Student: The target is protein bli-3 from Sordariomycetes, possibly a single domain of it: MSFSNADTGNKTADPYKAANKDNDVPVKDKVETFVNFAQKTKLAMMTTRDAKSGRLVSRAMALAATENGGVDLLFHTNTETNKTDEIDSDPHINISFINSSGDWASVSGISSVVTDRSLVKKHYSPDLKAWLGDLGDGTHDGSENDPRIGVIRVKTSSITYAVSNATVVGRVAQLAEGIVTGAPAQVNKLREISSEEVDQYRSTASV

The starting binder is a 113-residue nanobody: DVQLQASGGGSVQAGGSLRLSCVASQNIENFKNMGWYRQVPGSQRERVALIESRGPYYAGSVEGRFTISRDNAKNSIYLQMNNLKPEDSAVYYCRAFNNGKYWGQGTQVTVSS

Predicted starting complex, target first:
Amino acid sequence: MSFSNADTGNKTADPYKAANKDNDVPVKDKVETFVNFAQKTKLAMMTTRDAKSGRLVSRAMALAATENGGVDLLFHTNTETNKTDEIDSDPHINISFINSSGDWASVSGISSVVTDRSLVKKHYSPDLKAWLGDLGDGTHDGSENDPRIGVIRVKTSSITYAVSNATVVGRVAQLAEGIVTGAPAQVNKLREISSEEVDQYRSTASV
Amino acid sequence: DVQLQASGGGSVQAGGSLRLSCVASQNIENFKNMGWYRQVPGSQRERVALIESRGPYYAGSVEGRFTISRDNAKNSIYLQMNNLKPEDSAVYYCRAFNNGKYWGQGTQVTVSS
């Protein structure tokens, strides 16, 4: 288990975090690692702020597509629910991915709801019919023309992730080395893609 | 009980600029956020820009061209619209948000090619 500790000057109180920092990793490599992980995992928890209560609320969402080299995320939504009102009222959003191996990513971003029919049709999937159902009125039929279908676009501000690149055997060796040396094991490589790095990557990747 | 008065719309050639203003009837520091929205007939209203204490946020279609700003002393927000395009033609609405949404009347922006 890893957790955040108070900063103690030039030394972190969490030596596990210090040993797993991403010194000198190129932004492109970090973005590609994140994108591959997010697309493979596909299911995410989307956290928004409920406008009336001020509470943070979450629901499961499937990644529909990515944009701008993969740093920006698209999710399907039903525009006839109250979720889009939350996004309209407070655009701050978190997207969290986690898999059964304990790899994870956290995306902070600014959300918007897009109902442009060309974008909706471009990203339509037959799976949406199972999700929405056919209401039997000839309009809300779960097809690509269903007015309930919208897209949540997440313009990413920053990303933090920990995705293991070690095999099971390699993880045992890393833990054993940590026991012998007293240095923390490097079983999860903690990486950050800052807002400046995301913005720069988006501008170059869109070319 | 919250009143928002939007103004500054008009007609302009493509590439031109306009500045929209929205004056609130109360202290705008009491809102969680304020913003500009636009709507063309037959479409849903879209958020163009939003401002809160942490800074401004923009729709991708206007980023780099539009700037939202706030003047607390005048209880006003503004939208500076530069390099206008025909697709920016719409009715623009000011909105304030706290525990509910408060809308101003629209102001028409028309951009001719």
């Amino acid at each position: 288990m890893s957790f955040s500790n108070a900063d103690t000057g030039n030394k972190t109180a969490d030596p596990y975090k210090a040993a797993n920092k991403d010194n000198d990793v190129p932004v492109k490599d970090k973005v590609e690692t994140f994108v591959n992980f997010a697309q493979k995992t596909k299911l995410a928890m989307m956290t928004t702020r409920d406008a009336k209560s001020g509470r943070l609320v979450s629901r499961a969402m499937a990644l529909a597509a990515t944009e701008n080299g993969g740093v920006d995320l698209l999710f399907h939504t039903n525009t006839e629910t109250n979720k889009t009102d939350e996004i309209d009222s407070d655009p701050h959003i978190n997207i969290s991915f986690i898999n059964s191996s304990g790899d994870w990513a956290s995306v902070s971003g600014i959300s918007s709801v897009v109902t442009d029919r060309s974008l909706v049709k471009k990203h339509y999937s037959p799976d949406l019919k199972a999700w929405l159902g056919d209401l039997g009125d000839g309009t809300h039929d779960g097809s690509e023309n269903d007015p309930r279908i919208g897209v949540i676009r997440v313009k990413t501000s920053s990303i933090t992730y920990a995705v293991s690149n070690a095999t099971v055997v390699g993880r045992v060796a890393q833990l054993a080395e940590g026991i012998v040396t007293g240095a923390p094991a490097q079983v999860n490589k903690l990486r950050e893609i800052s807002s400046e790095e995301v913005d720069q990557y988006r501008s170059t990747a869109s070319v | 009980d919250v009143q928002l008065q939007a103004s500054g719309g008009g007609s302009v050639q493509a590439g031109g600029s306009l500045r929209l203003s929205c004056v609130a009837s109360q202290n705008i520091e009491n809102f969680k956020n304020m913003g500009w929205y636009r709507q063309v007939p037959g479409s849903q209203r879209e958020r163009v820009a939003l401002i809160e204490s942490r800074g401004p946020y923009y729709a991708g279609s206007v980023e780099g061209r539009f700037t939202i700003s706030r003047d607390n002393a005048k209880n006003s927000i503004y939208l500076q619209m530069n390099n206008l395009k025909p697709e920016d033609s719409a009715v623009y609405y000011c909105r304030a948000f706290n525990n509910g949404k408060y809308w101003g009347q629209g102001t028409q922006v028309t951009v001719s090619s």

Where is the site?

Tutor: On the target, it spans Asp85 and Ile87 to Ser89 in helical structure, loop residues Ala51, Lys52, Asp90 and Pro91, and strand residues including Arg49, Asp50, His92, Ile110, Ser111 and Lys155. The starting nanobody has no dependable placement on this protein. Numbering runs sequentially along each chain, without an antibody scheme. All structures and binding effects here are inferred by computation, not observed.

Student: The first trial pairs p.Leu50Val in CDR2 with p.Phe97Tyr in CDR3. What happens?

Tutor: The pair is expected to hurt. One side chain shrinks and the other gains a hydroxyl, but neither design docks convincingly, so contacts cannot say why.

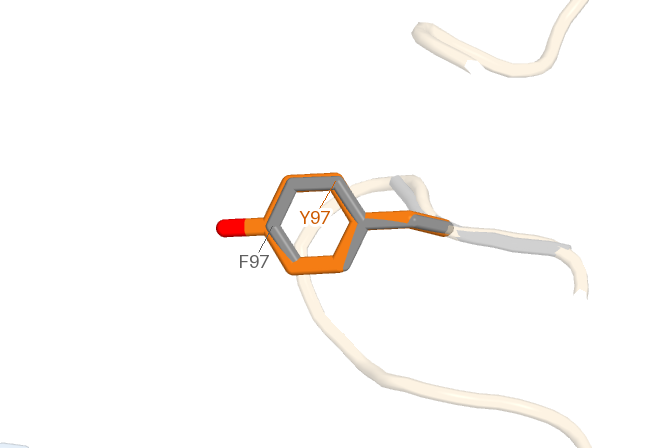
The p.Phe97Tyr substitution, with the old binder overlaid on the new pose and no target residue close enough to draw; close-ups show old side chains gray, new ones orange and target residues blue. The close-ups each come from a single predicted structure, whose polar contacts are dashed; the text follows the consensus of the predictions, so the two can differ.

Student: What about p.Leu50Asp with p.Arg95Lys in CDR3?

Tutor: These are also expected to hurt. A hydrophobic residue turns acidic and a guanidinium becomes an amine, with still no settled interface to interpret.

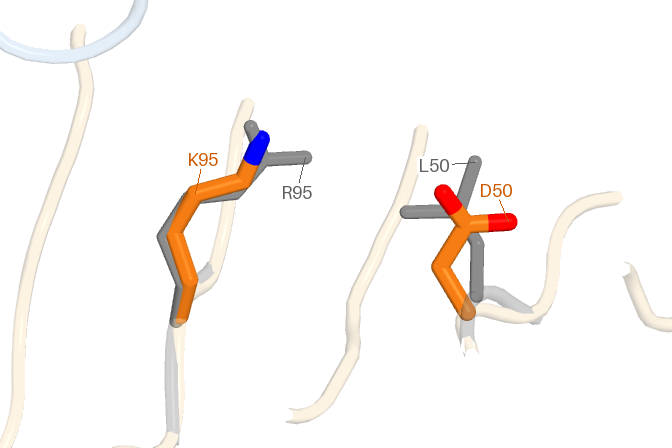
The p.Leu50Asp and p.Arg95Lys substitutions, old binder overlaid on the new pose, with no target residue close enough to draw.

Student: And p.Asn33Ile in CDR1, together with p.Phe97Tyr?

Tutor: Expect that to hurt. Isoleucine lacks asparagine's hydrogen-bonding amide, though the placement is too uncertain to identify a lost bond.

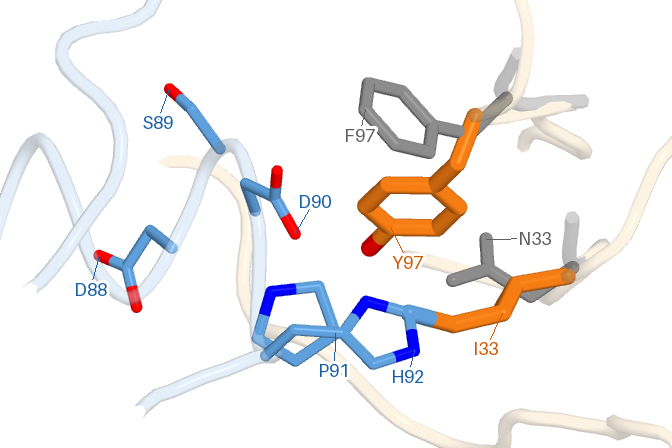
The p.Asn33Ile and p.Phe97Tyr substitutions, old binder overlaid on the new pose, with target Asp88 to His92.

Student: How do p.Leu50Lys and p.Arg95Ser fare?

Tutor: They are expected to hurt. In effect, a positive charge moves from CDR3 to CDR2, and the binder remains without a clear position.

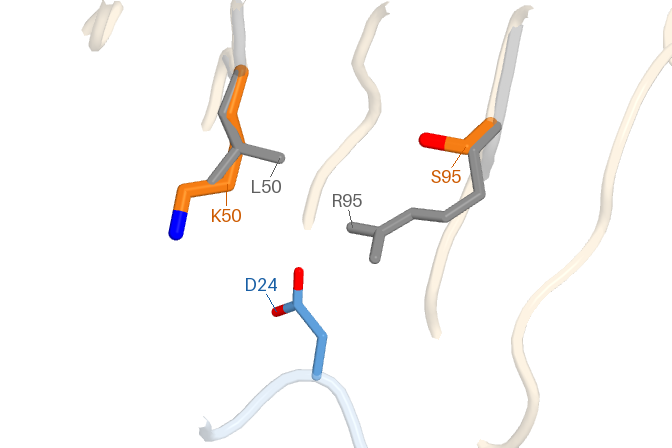
The p.Leu50Lys and p.Arg95Ser substitutions, old binder overlaid on the new pose, with target Asp24.

Student: Next come p.Tyr57Gln in CDR2, and p.Phe97Met and p.Lys101Arg in CDR3.

Tutor: This trio is expected to hurt. Two aromatic rings give way to flexible chains while position 101 stays positive. No trustworthy contacts point to a cause.

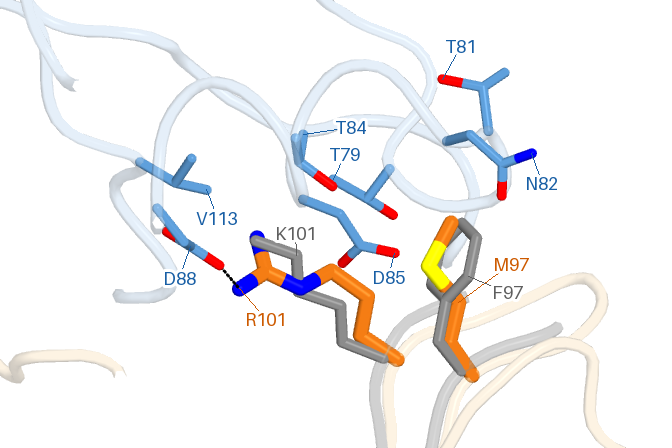
The p.Phe97Met and p.Lys101Arg substitutions, old binder overlaid on the new pose, with target residues including Asn82, Asp85 and Asp88.

Student: Suppose the trial is p.Phe97Glu with p.Lys101Ser?

Tutor: That too is expected to hurt. CDR3 becomes more negative, and the docking stays unresolved.

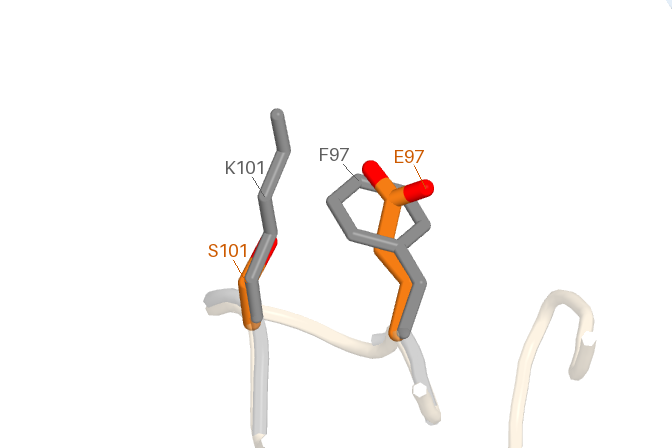
The p.Phe97Glu and p.Lys101Ser substitutions, old binder overlaid on the new pose, with no target residue close enough to draw.

Student: What do p.Asn33Gln and p.Tyr57His do?

Tutor: Although they retain an amide and an aromatic ring, they are expected to hurt. Again, no reliable interface explains it.

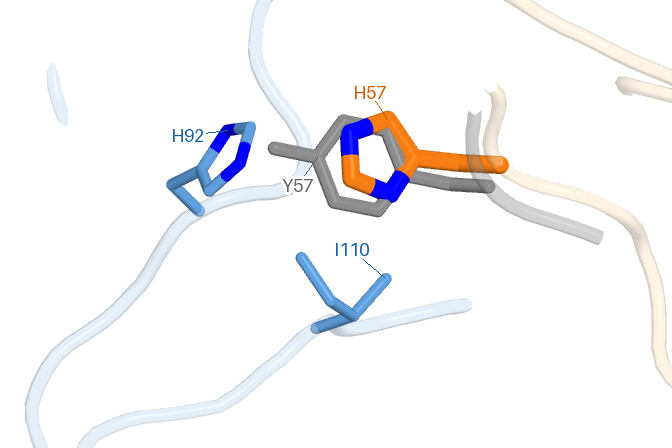
The p.Tyr57His substitution, with target His92 and Ile110.

Student: Now p.Glu29Gln and p.Met34Leu in CDR1, plus p.Phe97Ala?

Tutor: The combination is expected to hurt. It removes a charge, swaps a hydrophobic side chain and trims a ring to a methyl, without settling the binder anywhere. The starting sequence remains the current lead.

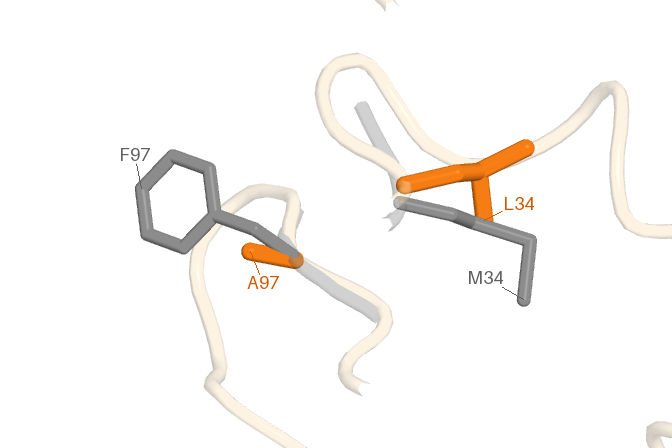
The p.Met34Leu and p.Phe97Ala substitutions, old binder overlaid on the new pose, with no target residue close enough to draw.

Student: What about p.Phe97Leu, p.Asn99Gly and p.Gly100Asp, all in CDR3?

Tutor: These are expected to help, and all three enter the current lead. A defined interface now appears. Binder Leu97 rests against target Ala51 and Ser89, Gly99 grazes target Ala51 and Lys52, and Asp100 forms a salt bridge with that lysine.

Leucine may fit well beside those small residues, and glycine may let the loop bend to bring the charges together. Since the three arrive together, none can take the credit alone.

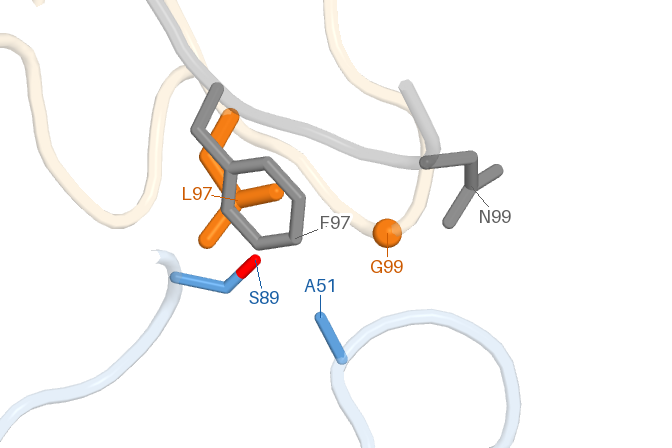
The p.Phe97Leu and p.Asn99Gly substitutions, with target Ala51 and Ser89.

Student: From that lead, how do p.Lys32Phe in CDR1 and p.Glu52Asp in CDR2 fare?

Tutor: They are expected to hurt badly. In the lead, binder Lys32 forms a salt bridge with target Asp90 despite the nearby positive Arg49, and binder Glu52 lies against target His92 and hydrogen-bonds to it. The variant loses its defined placement. Phenylalanine's ring offers neither charge nor a conventional hydrogen-bond donor, a plausible problem in this polar patch, but the trial cannot separate the two substitutions.

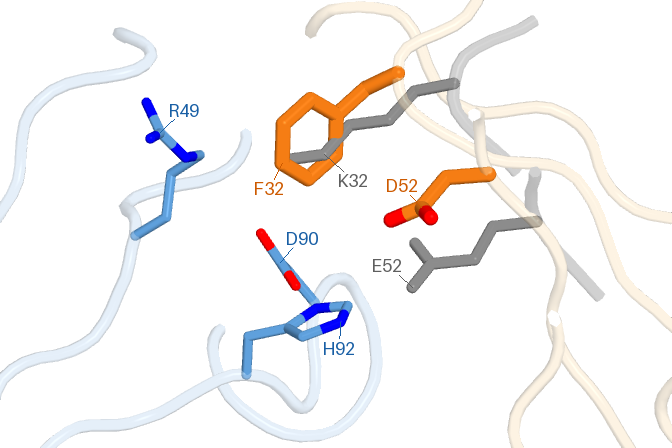
The p.Lys32Phe and p.Glu52Asp substitutions, with target Arg49, Asp90 and His92.

Student: And p.Asn33Leu with p.Gly99Gln?

Tutor: Those are expected to hurt greatly as well, and the docking becomes uncertain. Binder Asn33 hydrogen-bonds to the backbone of target Ser89, which a leucine side chain cannot do. Glutamine might also crowd the spot where Gly99 brushes target Ala51 and Lys52. Either or both could matter.

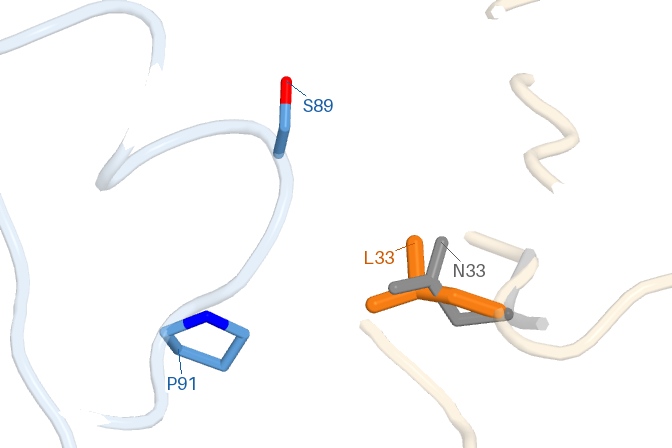
The p.Asn33Leu substitution, variant overlaid on the earlier design's pose, with target Ser89 and Pro91.

Student: What happens with p.Lys32Arg and, in CDR2, p.Pro56Ser?

Tutor: This pair is expected to help and joins the current lead. Binder Arg32 gives up lysine's salt bridge with target Asp90, but nestles against Arg49 and Ala51 and hydrogen-bonds to the backbone of Asp50 and Ala51. Its broad guanidinium offers several donors, which may outweigh the like charge of Arg49. Meanwhile, binder Leu97 loses its packing against target Ser89.

Position 56 has no lasting target contact as proline or serine, though the swap could alter the loop's shape, so arginine's share is uncertain.

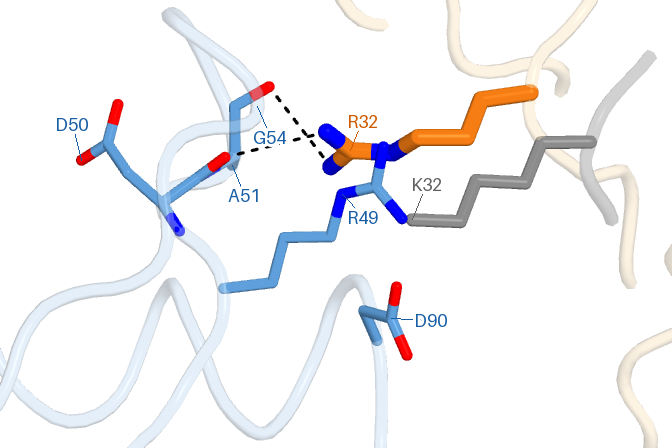
The p.Lys32Arg substitution, with target Arg49, Asp50, Ala51, Gly54 and Asp90.

Student: Then p.Arg32Lys together with p.Lys101Ile?

Tutor: Expect these to hurt severely. The binder no longer docks convincingly. Besides giving up Arg32 and its backbone bonds, it loses Lys101, which forms a salt bridge with target Asp85 and a hydrogen bond with Ser89. Isoleucine can supply neither. An earlier lead docks with Lys32, so I suspect position 101, although it is not tested alone.

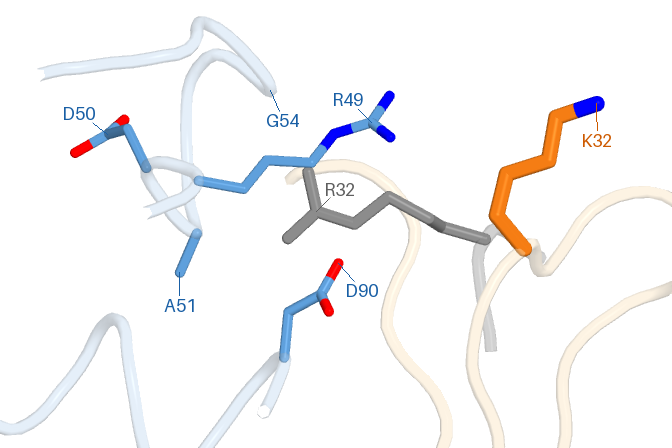
The p.Arg32Lys substitution, variant overlaid on the earlier design's pose, with target Arg49, Asp50, Ala51, Gly54 and Asp90.

Student: How about p.Arg95Lys with p.Asp100Trp?

Tutor: They are expected to hurt a great deal, leaving no dependable placement. Binder Arg95 only skims target Asp88 and Ser89, whereas Asp100 pairs with target Lys52. Replacing that small acid with a bulky neutral ring seems the likelier cause, but the lysine may contribute.

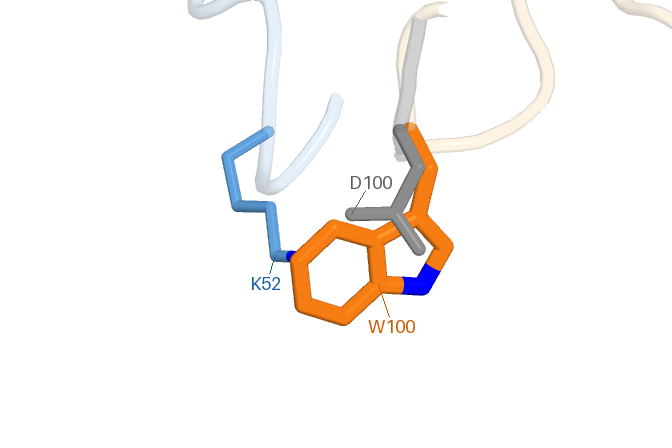
The p.Asp100Trp substitution, variant overlaid on the earlier design's pose, with target Lys52.

Student: And p.Glu52Asp with p.Arg54Glu, both in CDR2?

Tutor: These are expected to help, and both are carried forward. In the lead, binder Glu52 hydrogen-bonds to target His92 but lies close to the like-charged Asp90. The shorter aspartate keeps the bond without that close approach, plausibly easing repulsion. Position 54 has no persistent target contact either way, so the contacts don't explain any part it plays. Elsewhere, binder Arg95 gains a hydrogen bond to the backbone of target Ser89, and Leu97 settles against Ser89 again.

Aspartate's acceptance here also suggests that p.Lys32Phe was the trouble in their earlier pairing, though the background differs.

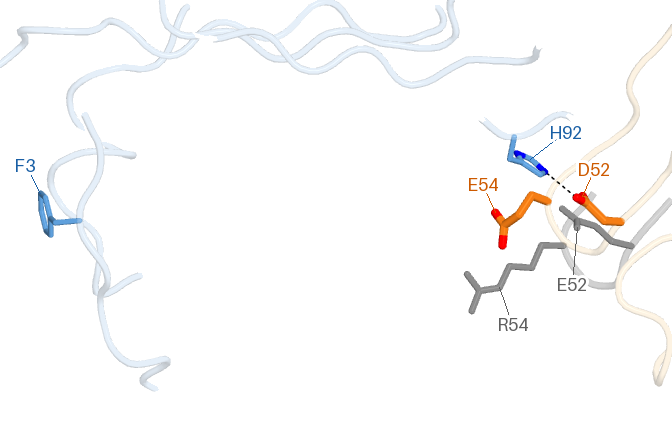
The p.Glu52Asp and p.Arg54Glu substitutions, with target Phe3 and His92.

Student: Which design comes out best overall?

Tutor: The one from that trial: DVQLQASGGGSVQAGGSLRLSCVASQNIENFRNMGWYRQVPGSQRERVALIDSEGSYYAGSVEGRFTISRDNAKNSIYLQMNNLKPEDSAVYYCRALNGDKYWGQGTQVTVSS

It carries p.Lys32Arg, p.Glu52Asp, p.Arg54Glu, p.Pro56Ser, p.Phe97Leu, p.Asn99Gly and p.Gly100Asp. It is predicted to bind far better than the start, with moderate confidence in the interface.

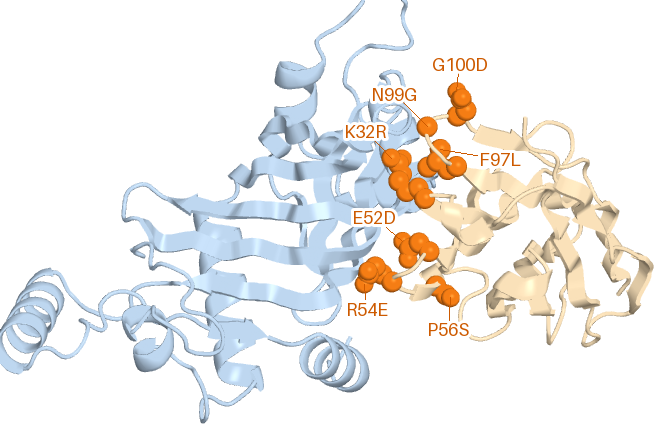
The whole final complex, target pale blue and binder pale orange, with side chains that differ from the start as orange spheres.

Student: So what does this target want from a binder?

Tutor: The predictions favor matched charges around a backbone that invites hydrogen bonds. Binder Asp100 meets target Lys52, Lys101 meets Asp85, and framework Glu63 meets Lys155. Arg32 binds the backbone of target Asp50 and Ala51 and, in this design, also pairs with Asp90.

Polar side chains suit the target's backbone nearby: binder Asn33 and Arg95 reach Ser89, framework Tyr37 reaches Asp88, and framework Arg47 reaches Ile87, Asp88 and Ser111. For packing, binder Leu50 covers target Pro91, Leu97 sits against Ser89, and Tyr57 lies across Pro91, His92 and Ile110. That histidine also hydrogen-bonds with binder Tyr57 and Asp52, where the shorter acid seems preferable.

The predictions argue against hydrophobic replacements at binder positions 32, 33, 100 and 101, and perhaps against a larger residue at 99. Every trial combines substitutions, so these preferences for individual positions remain inferences.